Antibody Fv design against an ArnR1-like winged helix-turn-helix protein

The target is the ArnR1-like winged helix-turn-helix domain-containing protein of Candidatus Methanomassiliicoccus intestinalis, possibly one domain of it.

Target sequence: MTETYFDRLVKDVLLVINNHPGCCSYTDLLDYAGSKNISEGGLGSVLSHLSLMEFVTVSEKTVYKITAKGTMHLRKCRALPDNQTKLDFLEGL

Starting heavy chain (HC) and light chain (LC), each numbered sequentially: VH: QVQLQQSGTELKKPGASVKISCKATGYTFTDYKMEWIKQRPGHGLEWIGEIFLRRGTINYNENFKGKATFTANTSSNTVYMQLSSLTSEDSAVYYCARGEFPYGLDYWGQGTLVTVSA VL: DIVMTQSQKFMSTSVGDRVSVTCKASQNLVYNVAWYQEKPGQSPKTLIYSALKRASGVPDRFTGSASGTDFTLTITNVQSEDLAEYFCQQRFDDPITFGGGTKLEIK

Modelled complex:
Amino acid sequence: MTETYFDRLVKDVLLVINNHPGCCSYTDLLDYAGSKNISEGGLGSVLSHLSLMEFVTVSEKTVYKITAKGTMHLRKCRALPDNQTKLDFLEGL
Amino acid sequence: QVQLQQSGTELKKPGASVKISCKATGYTFTDYKMEWIKQRPGHGLEWIGEIFLRRGTINYNENFKGKATFTANTSSNTVYMQLSSLTSEDSAVYYCARGEFPYGLDYWGQGTLVTVSA
Amino acid sequence: DIVMTQSQKFMSTSVGDRVSVTCKASQNLVYNVAWYQEKPGQSPKTLIYSALKRASGVPDRFTGSASGTDFTLTITNVQSEDLAEYFCQQRFDDPITFGGGTKLEIK
Repeated sequence: MTETYFDRLVKDVLLVINNHPGCCSYTDLLDYAGSKNISEGGLGSVLSHLSLMEFVTVSEKTVYKITAKGTMHLRKCRALPDNQTKLDFLEGL
Repeated sequence: QVQLQQSGTELKKPGASVKISCKATGYTFTDYKMEWIKQRPGHGLEWIGEIFLRRGTINYNENFKGKATFTANTSSNTVYMQLSSLTSEDSAVYYCARGEFPYGLDYWGQGTLVTVSA
Repeated sequence: DIVMTQSQKFMSTSVGDRVSVTCKASQNLVYNVAWYQEKPGQSPKTLIYSALKRASGVPDRFTGSASGTDFTLTITNVQSEDLAEYFCQQRFDDPITFGGGTKLEIK
């Protein structure tokens, strides 16, 4: 499998959002990006992708939350346990 | 309901300065960027810069450094832009607009016309 | 600076037509493009963000697309109220830059 740098960033940022349910703000994501030497533009491209794929939603307080589609994506990338992927698919129906 | 209310029309002479206000209501003012846009007939839209109070950052377009200065009053939810050493090239409509992530300007002020003439 | 080029400054169309407004970026952008509509006497309004996604309340007849450095706003079933100037904008790198605008006239 050939994973691009962008695909890796998408996975990594989505994991950060998944691991901070209900409290992952844009400011928190900027801090994360800075710690990983990711530019604001690069973070922006990733967050745009996540929103377009419906892997996340954004509240009025700029808080990011993962969706069932986002969780399924993480499992397809083997970032989360396989058993959860089956349950997420059934819940998505 | 998000609303951005700008100060009124300004008529100035060359060499003067002007301060435009943008009052934000209906949201947590510090959680979003406020951006400033210049519009001249025939020149389209130019980004002047942005202020992001939660992070304490201000970024200017290089073309407007020394021309534009952003300040804010958090108790009144108001951002200001001052334009210095006015010339006829500063005659324009100026907009404040809220930067929404992921990457757009979702609410715009009504615009402030600045006219610079001798 | 990233240059956004809208090569057509004026376009003329008729009610019910399909029209495409194009914008070319001076470098590869992934999603960091927005489209704005400015009707006469009104403030600009966001139509499309992240290159492809309609803003809330924007009719389905407005769509955004991207291919390499080419970005397109397509309006199907053009209505008389679509008389406006349309701007693309990149938001990838500072300074944020706009295209020069495309004025759409309805015959």

All structures and effects described here come from computational prediction, and real binding may differ.

The first candidate changes HC R to D at position 54 and LC Y to G at position 31, and is predicted to strongly destabilize the complex. In the starting sequence, HC R54 in CDR-H2 rests against target T27, while LC Y31 in CDR-L1 lies across the helical target residues S48, H49 and L52 and hydrogen bonds to H49. Glycine removes that whole side chain, a plausible cause, though the variant cannot be placed reliably on the target.

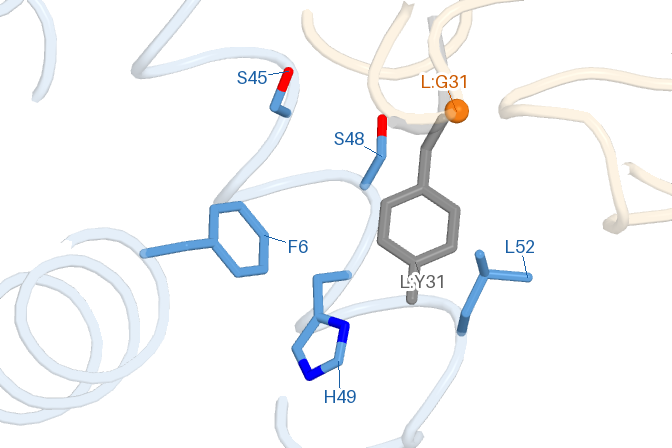
LC Y to G at position 31, overlaid on the parent pose near target S48, H49 and L52, with the old side chain gray, the new one orange and the target blue. The close-ups each come from a single predicted structure, whose polar contacts are dashed; only those that persist from model to model count as bonds in the text.

HC R to Y at position 54 with LC L to I at position 29 is predicted to be highly deleterious. LC L29 has no steady contact with the target but may support CDR-L1, and a rigid ring may fit beside target T27 less easily than flexible arginine. With the binding mode uncertain, neither idea can be checked.

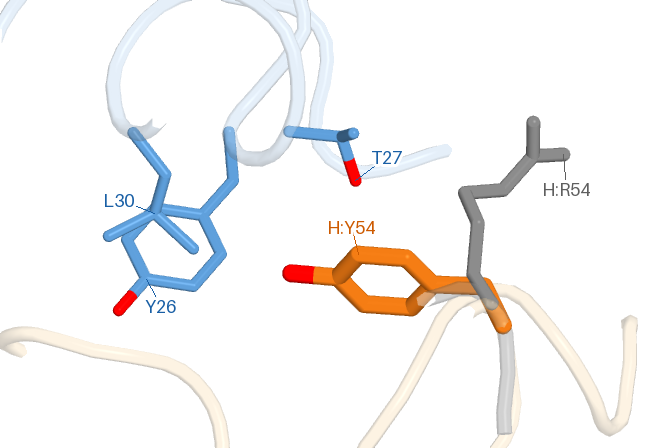
HC R to Y at position 54, overlaid on the parent pose near target Y26, T27 and L30.

Combining HC F to L at position 52 with LC Y to G at position 31 is predicted to destabilize the complex severely. HC F52 in CDR-H2 leans on target Y26, and leucine offers that ring less flat surface. Each chain thus gives up an aromatic contact residue, and no dependable arrangement emerges.

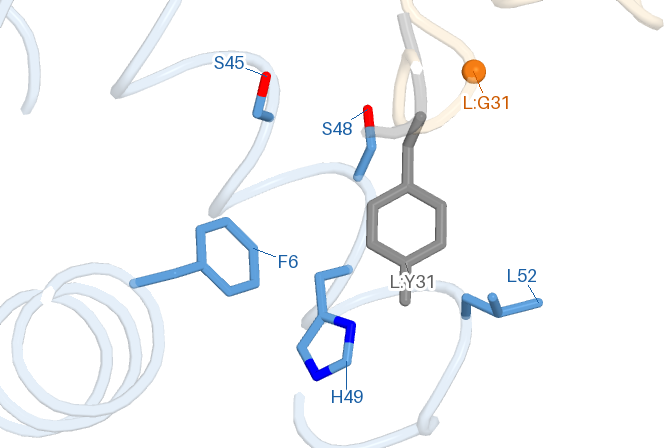
LC Y to G at position 31, with target S48, H49 and L52.

HC F to I at position 101 with LC F to M at position 92 is predicted to stabilize the complex. In CDR-H3, F101 touches target Y26, G44 and L47, whereas I101 keeps only Y26. In CDR-L3, M92 covers target G41 as the phenylalanine did. These contacts do not explain the gain, although slimmer hydrophobic side chains may sit more easily against a glycine-rich stretch of helix. Both mutations enter the parent sequence.

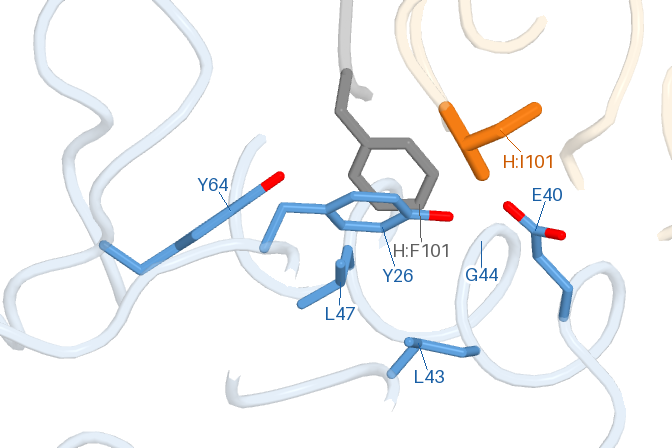
HC F to I at position 101, with target Y26, G44 and L47.

A large deleterious effect is predicted for HC P to F at position 102 with LC M to Q at position 92. HC P102 fits against target G44 and L47, where phenylalanine would need more room and would also free the loop backbone. Glutamine puts a polar amide where methionine covers target G41. Either could be responsible, as the modelled complex is too uncertain to read.

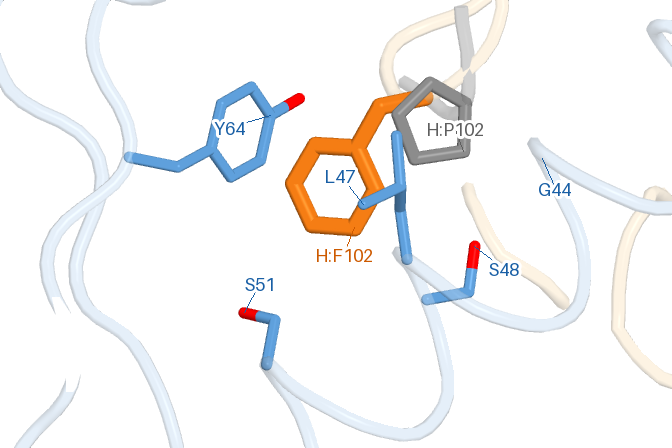
HC P to F at position 102, with target G44, L47 and S48.

The next candidate carries LC N to Q at position 32 and LC S to K at position 50. It is predicted to destabilize the complex greatly. LC N32 hydrogen bonds to target S45 and the backbone of G41, and LC S50 in CDR-L2 to target S48. The variant has no trustworthy pose, but a longer amide could overshoot its partners, and lysine brings a charge to an uncharged patch.

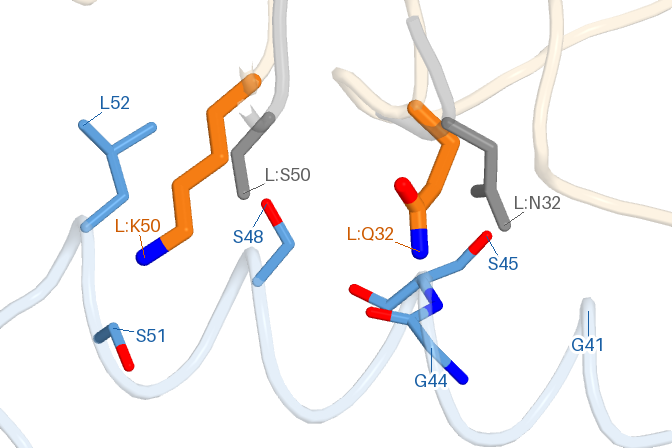
LC N to Q at position 32 and S to K at position 50, with target G41, S45 and S48.

Changing HC Y to F at position 103 and LC S to M at position 50 is predicted to be beneficial. HC 103 loses its hydrogen bond to target S51 and, as phenylalanine, meets target V58 and K61. LC 50 trades its hydrogen bond to target S48 for broader contact with S48, S51 and L52, which suggests that nonpolar coverage suits this helix face. Nearby, HC E100 takes over from I101 against target Y26, LC V30 gains a backbone hydrogen bond to target S45, and HC R98 comes close to the like-charged target K61. The parent sequence takes both mutations.

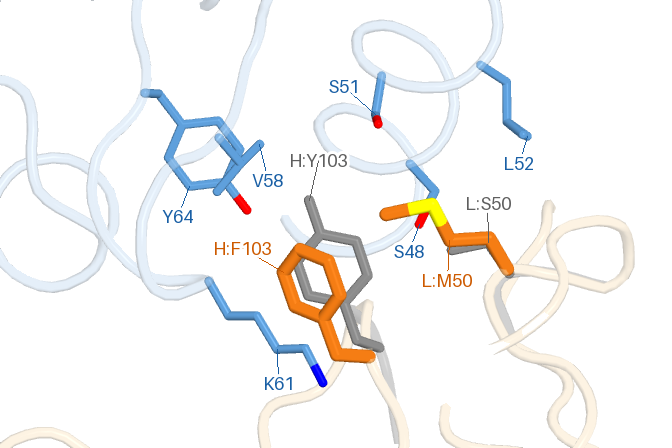
HC Y to F at position 103 and LC S to M at position 50, with target S48, S51, L52, V58 and K61.

With HC P to D at position 102 and HC F to N at position 103, the prediction is a strong destabilization of the complex. In the parent sequence, P102 touches target L47 and F103 touches target V58 and K61. Aspartate and asparagine are costly to bury against such largely nonpolar surfaces, which may be why the antibody finds no clear placement.

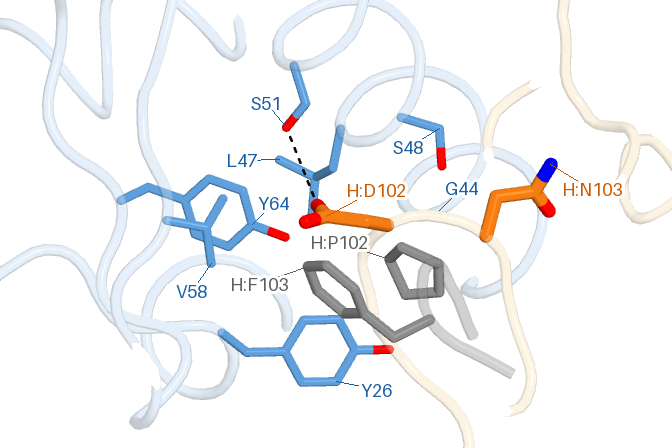
HC P to D at position 102 and F to N at position 103, with target L47 and V58.

HC D to A at position 106, paired with LC Y to T at position 31, is predicted to be very deleterious. Alanine cannot keep the salt bridge from HC D106 to target K61. Threonine has a hydroxyl but is probably too short to span target S48, H49 and L52 as tyrosine does. The resulting structure is too unreliable to separate these effects.

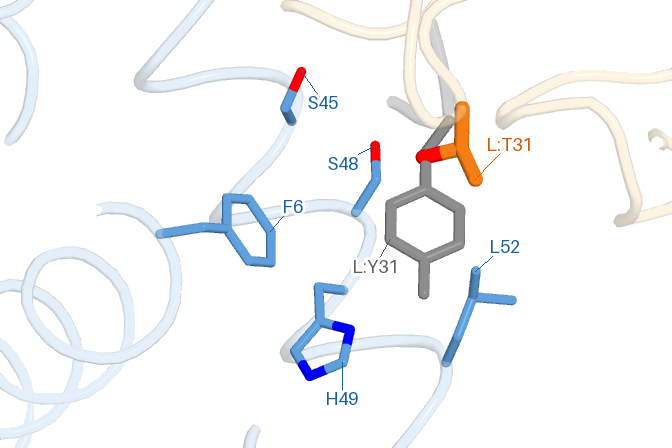
LC Y to T at position 31, with target S48, H49 and L52.

HC Y to R at position 32 and HC R to Q at position 54 are together predicted to stabilize the complex. In CDR-H1, R32 retains the tyrosine's hydrogen bond to the backbone of target E60 and its contact with T62, and adds a salt bridge to E60. Q54 forms a hydrogen bond with target T27, which arginine only touched. Both additions plausibly help. HC I101 and P102 also settle against target Y26 in place of HC E100, and HC R98 no longer sits close to target K61. The pair is carried into the parent sequence, in which HC F103 now lies against target L47 and S48.

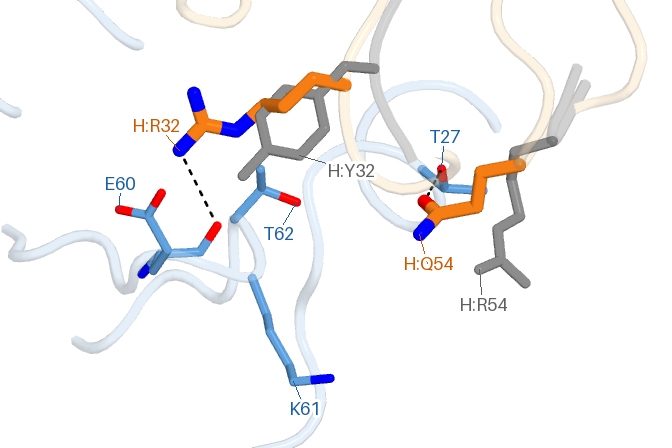
HC Y to R at position 32 and R to Q at position 54, with target T27, E60 and T62.

Mutating HC K to E at position 33 and HC F to S at position 103 is predicted to destabilize the complex sharply. HC K33 forms a salt bridge with target E40, which already has HC E50 nearby, so the reversal would be expected to crowd negative charges together. Serine also removes the ring from target L47 and S48. No well-defined pose results.

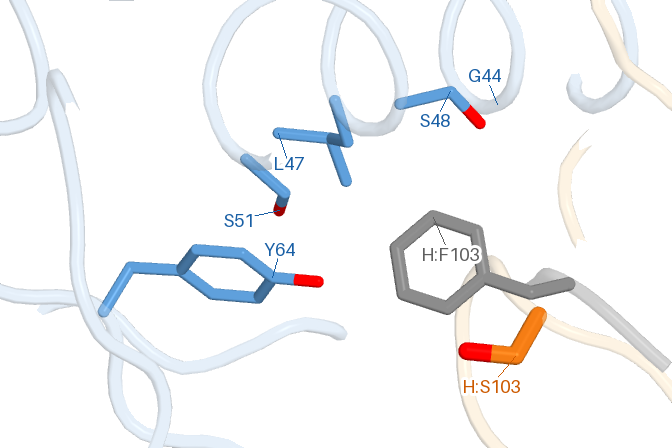
HC F to S at position 103, overlaid on the parent pose near target L47 and S48.

The candidate with HC I to F at position 101 and LC Y to F at position 31 is predicted to be strongly deleterious. LC F31 still covers target S48, H49 and L52 but lacks the hydroxyl that bonds to H49. The restored HC F101 touches target Y26 and T62, while HC F52 loses its contact with Y26. The missing hydrogen bond and the rearrangement around Y26 may both contribute.

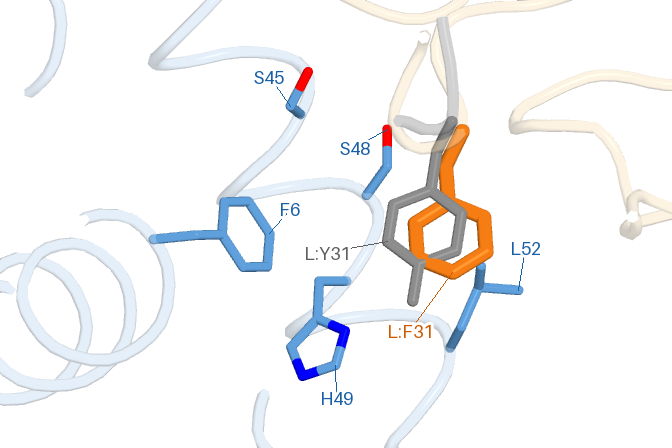
LC Y to F at position 31, with target S48, H49 and L52.

LC V to I at position 30 with LC Y to R at position 31 is predicted to cause a major destabilization of the complex. I30 keeps valine's contacts with target F6 and S45, and adds contact with M1 and a backbone hydrogen bond to S45. R31, however, only grazes target H49 and L52. HC F103 also loses target L47 and LC M50 loses target S51, suggesting that the fit along the helix loosens without the tyrosine.

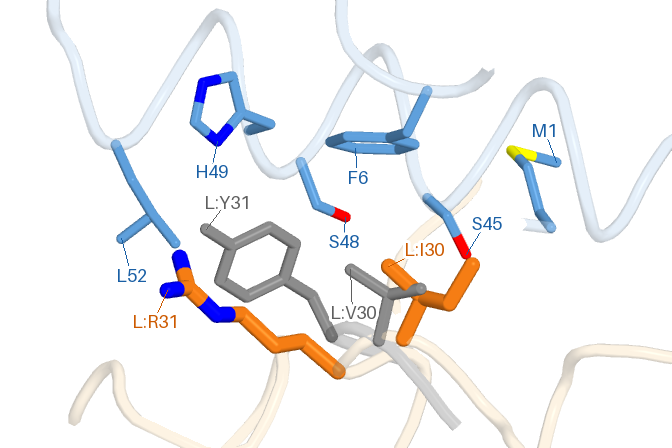
LC V to I at position 30 and Y to R at position 31, with target M1, F6, S45, H49 and L52.

For HC R to M at position 32 with LC Y to F at position 31, the predicted effect is severely deleterious. HC M32 still touches target T62 but has neither the salt bridge nor the backbone hydrogen bond to E60. LC F31 stays on target H49 and L52, without the hydrogen bond or the S48 contact. Similar shapes seem not to replace these polar groups, and the HC also loses contacts with target Y26, T27 and L47.

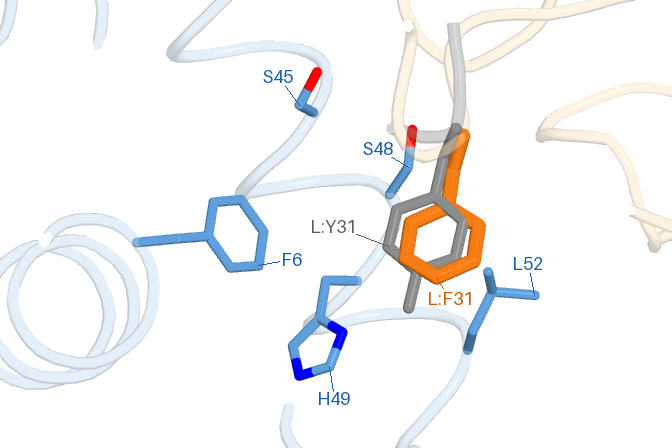
LC Y to F at position 31, with target S48, H49 and L52.

HC E to D at position 50 alongside LC Y to G at position 31 is predicted to destabilize the complex heavily. Aspartate shortens the side chain near target E40 but keeps the like charge. The binding geometry is unresolved, as in the earlier candidates with glycine at LC 31, so little can be concluded about the aspartate itself.

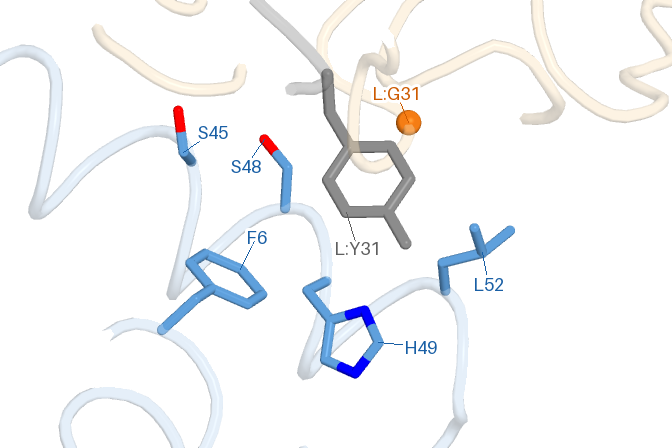
LC Y to G at position 31, with target S48, H49 and L52.

Introducing HC F to M at position 103 and LC Y to R at position 31 is predicted to be highly deleterious. The parent rings lie along the same target helix, HC F103 on L47 and S48 and LC Y31 on S48, H49 and L52. Flexible chains may cover it less well, though the model offers no credible pose to confirm this.

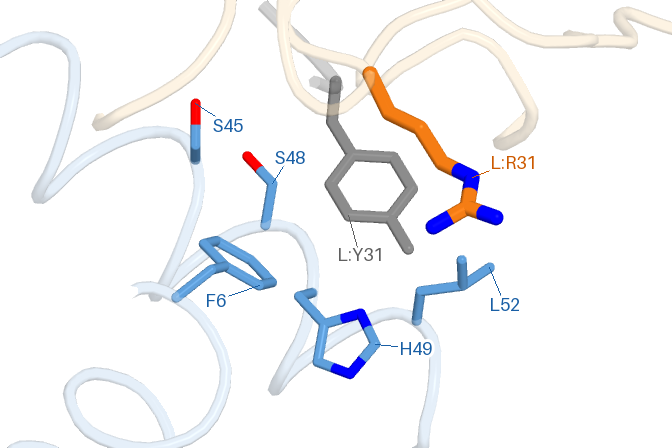
LC Y to R at position 31, with target S48, H49 and L52.

HC R to N at position 98 with HC F to I at position 103 is predicted to strongly destabilize the complex. HC R98 makes a salt bridge with target E60 that neutral asparagine cannot form. Isoleucine stays hydrophobic but is shorter and branched, and may fit target L47 and S48 poorly. The variant's placement is again uncertain.

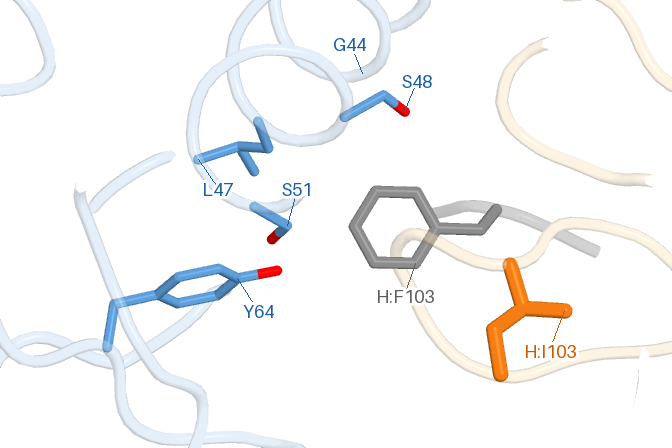
HC F to I at position 103, with target L47 and S48.

The best design overall is the current parent sequence, with HC R32, Q54, I101 and F103 and LC M50 and M92. Its interface is modelled with confidence, and it is predicted to stabilize the complex greatly relative to the start.

Final sequence: VH: QVQLQQSGTELKKPGASVKISCKATGYTFTDRKMEWIKQRPGHGLEWIGEIFLQRGTINYNENFKGKATFTANTSSNTVYMQLSSLTSEDSAVYYCARGEIPFGLDYWGQGTLVTVSA VL: DIVMTQSQKFMSTSVGDRVSVTCKASQNLVYNVAWYQEKPGQSPKTLIYMALKRASGVPDRFTGSASGTDFTLTITNVQSEDLAEYFCQQRMDDPITFGGGTKLEIK

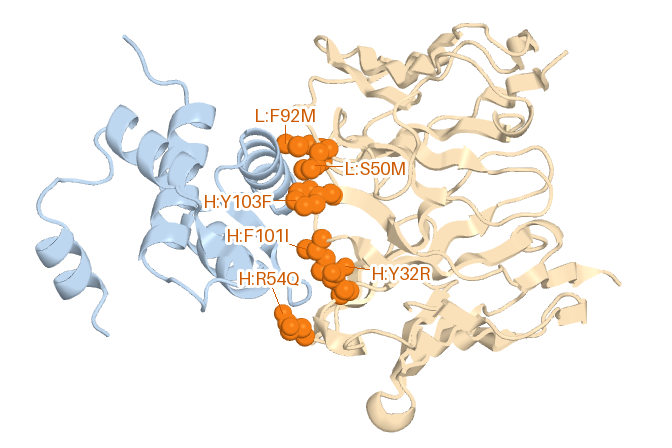
The whole final complex, with the target pale blue, the binder pale orange and the side chains that differ from the start as orange spheres.

Since mutations always come in pairs, preferences at single positions are inferences. Along the target helix from G41 to L52, the predictions favor close, uncharged coverage: tyrosine at LC 31 for both its ring and its hydrogen bond to target H49, asparagine at LC 32, methionine at LC 50 and 92, and proline and phenylalanine at HC 102 and 103. Around target Y26 and T27, they favor an aromatic residue at HC 52, a compact hydrophobic one at HC 101 and glutamine at HC 54. The target's acidic residues are best met by positive side chains, with HC R32 and R98 at E60, HC K33 at E40 and HC R55 at D31.

The predictions argue against replacing LC Y31, even with phenylalanine, as every candidate that does so fares far worse. They also disfavor polar or non-aromatic residues at HC 103, bulk or charge at HC 102, charge at LC 50, and removing or reversing the charges that form salt bridges with the target.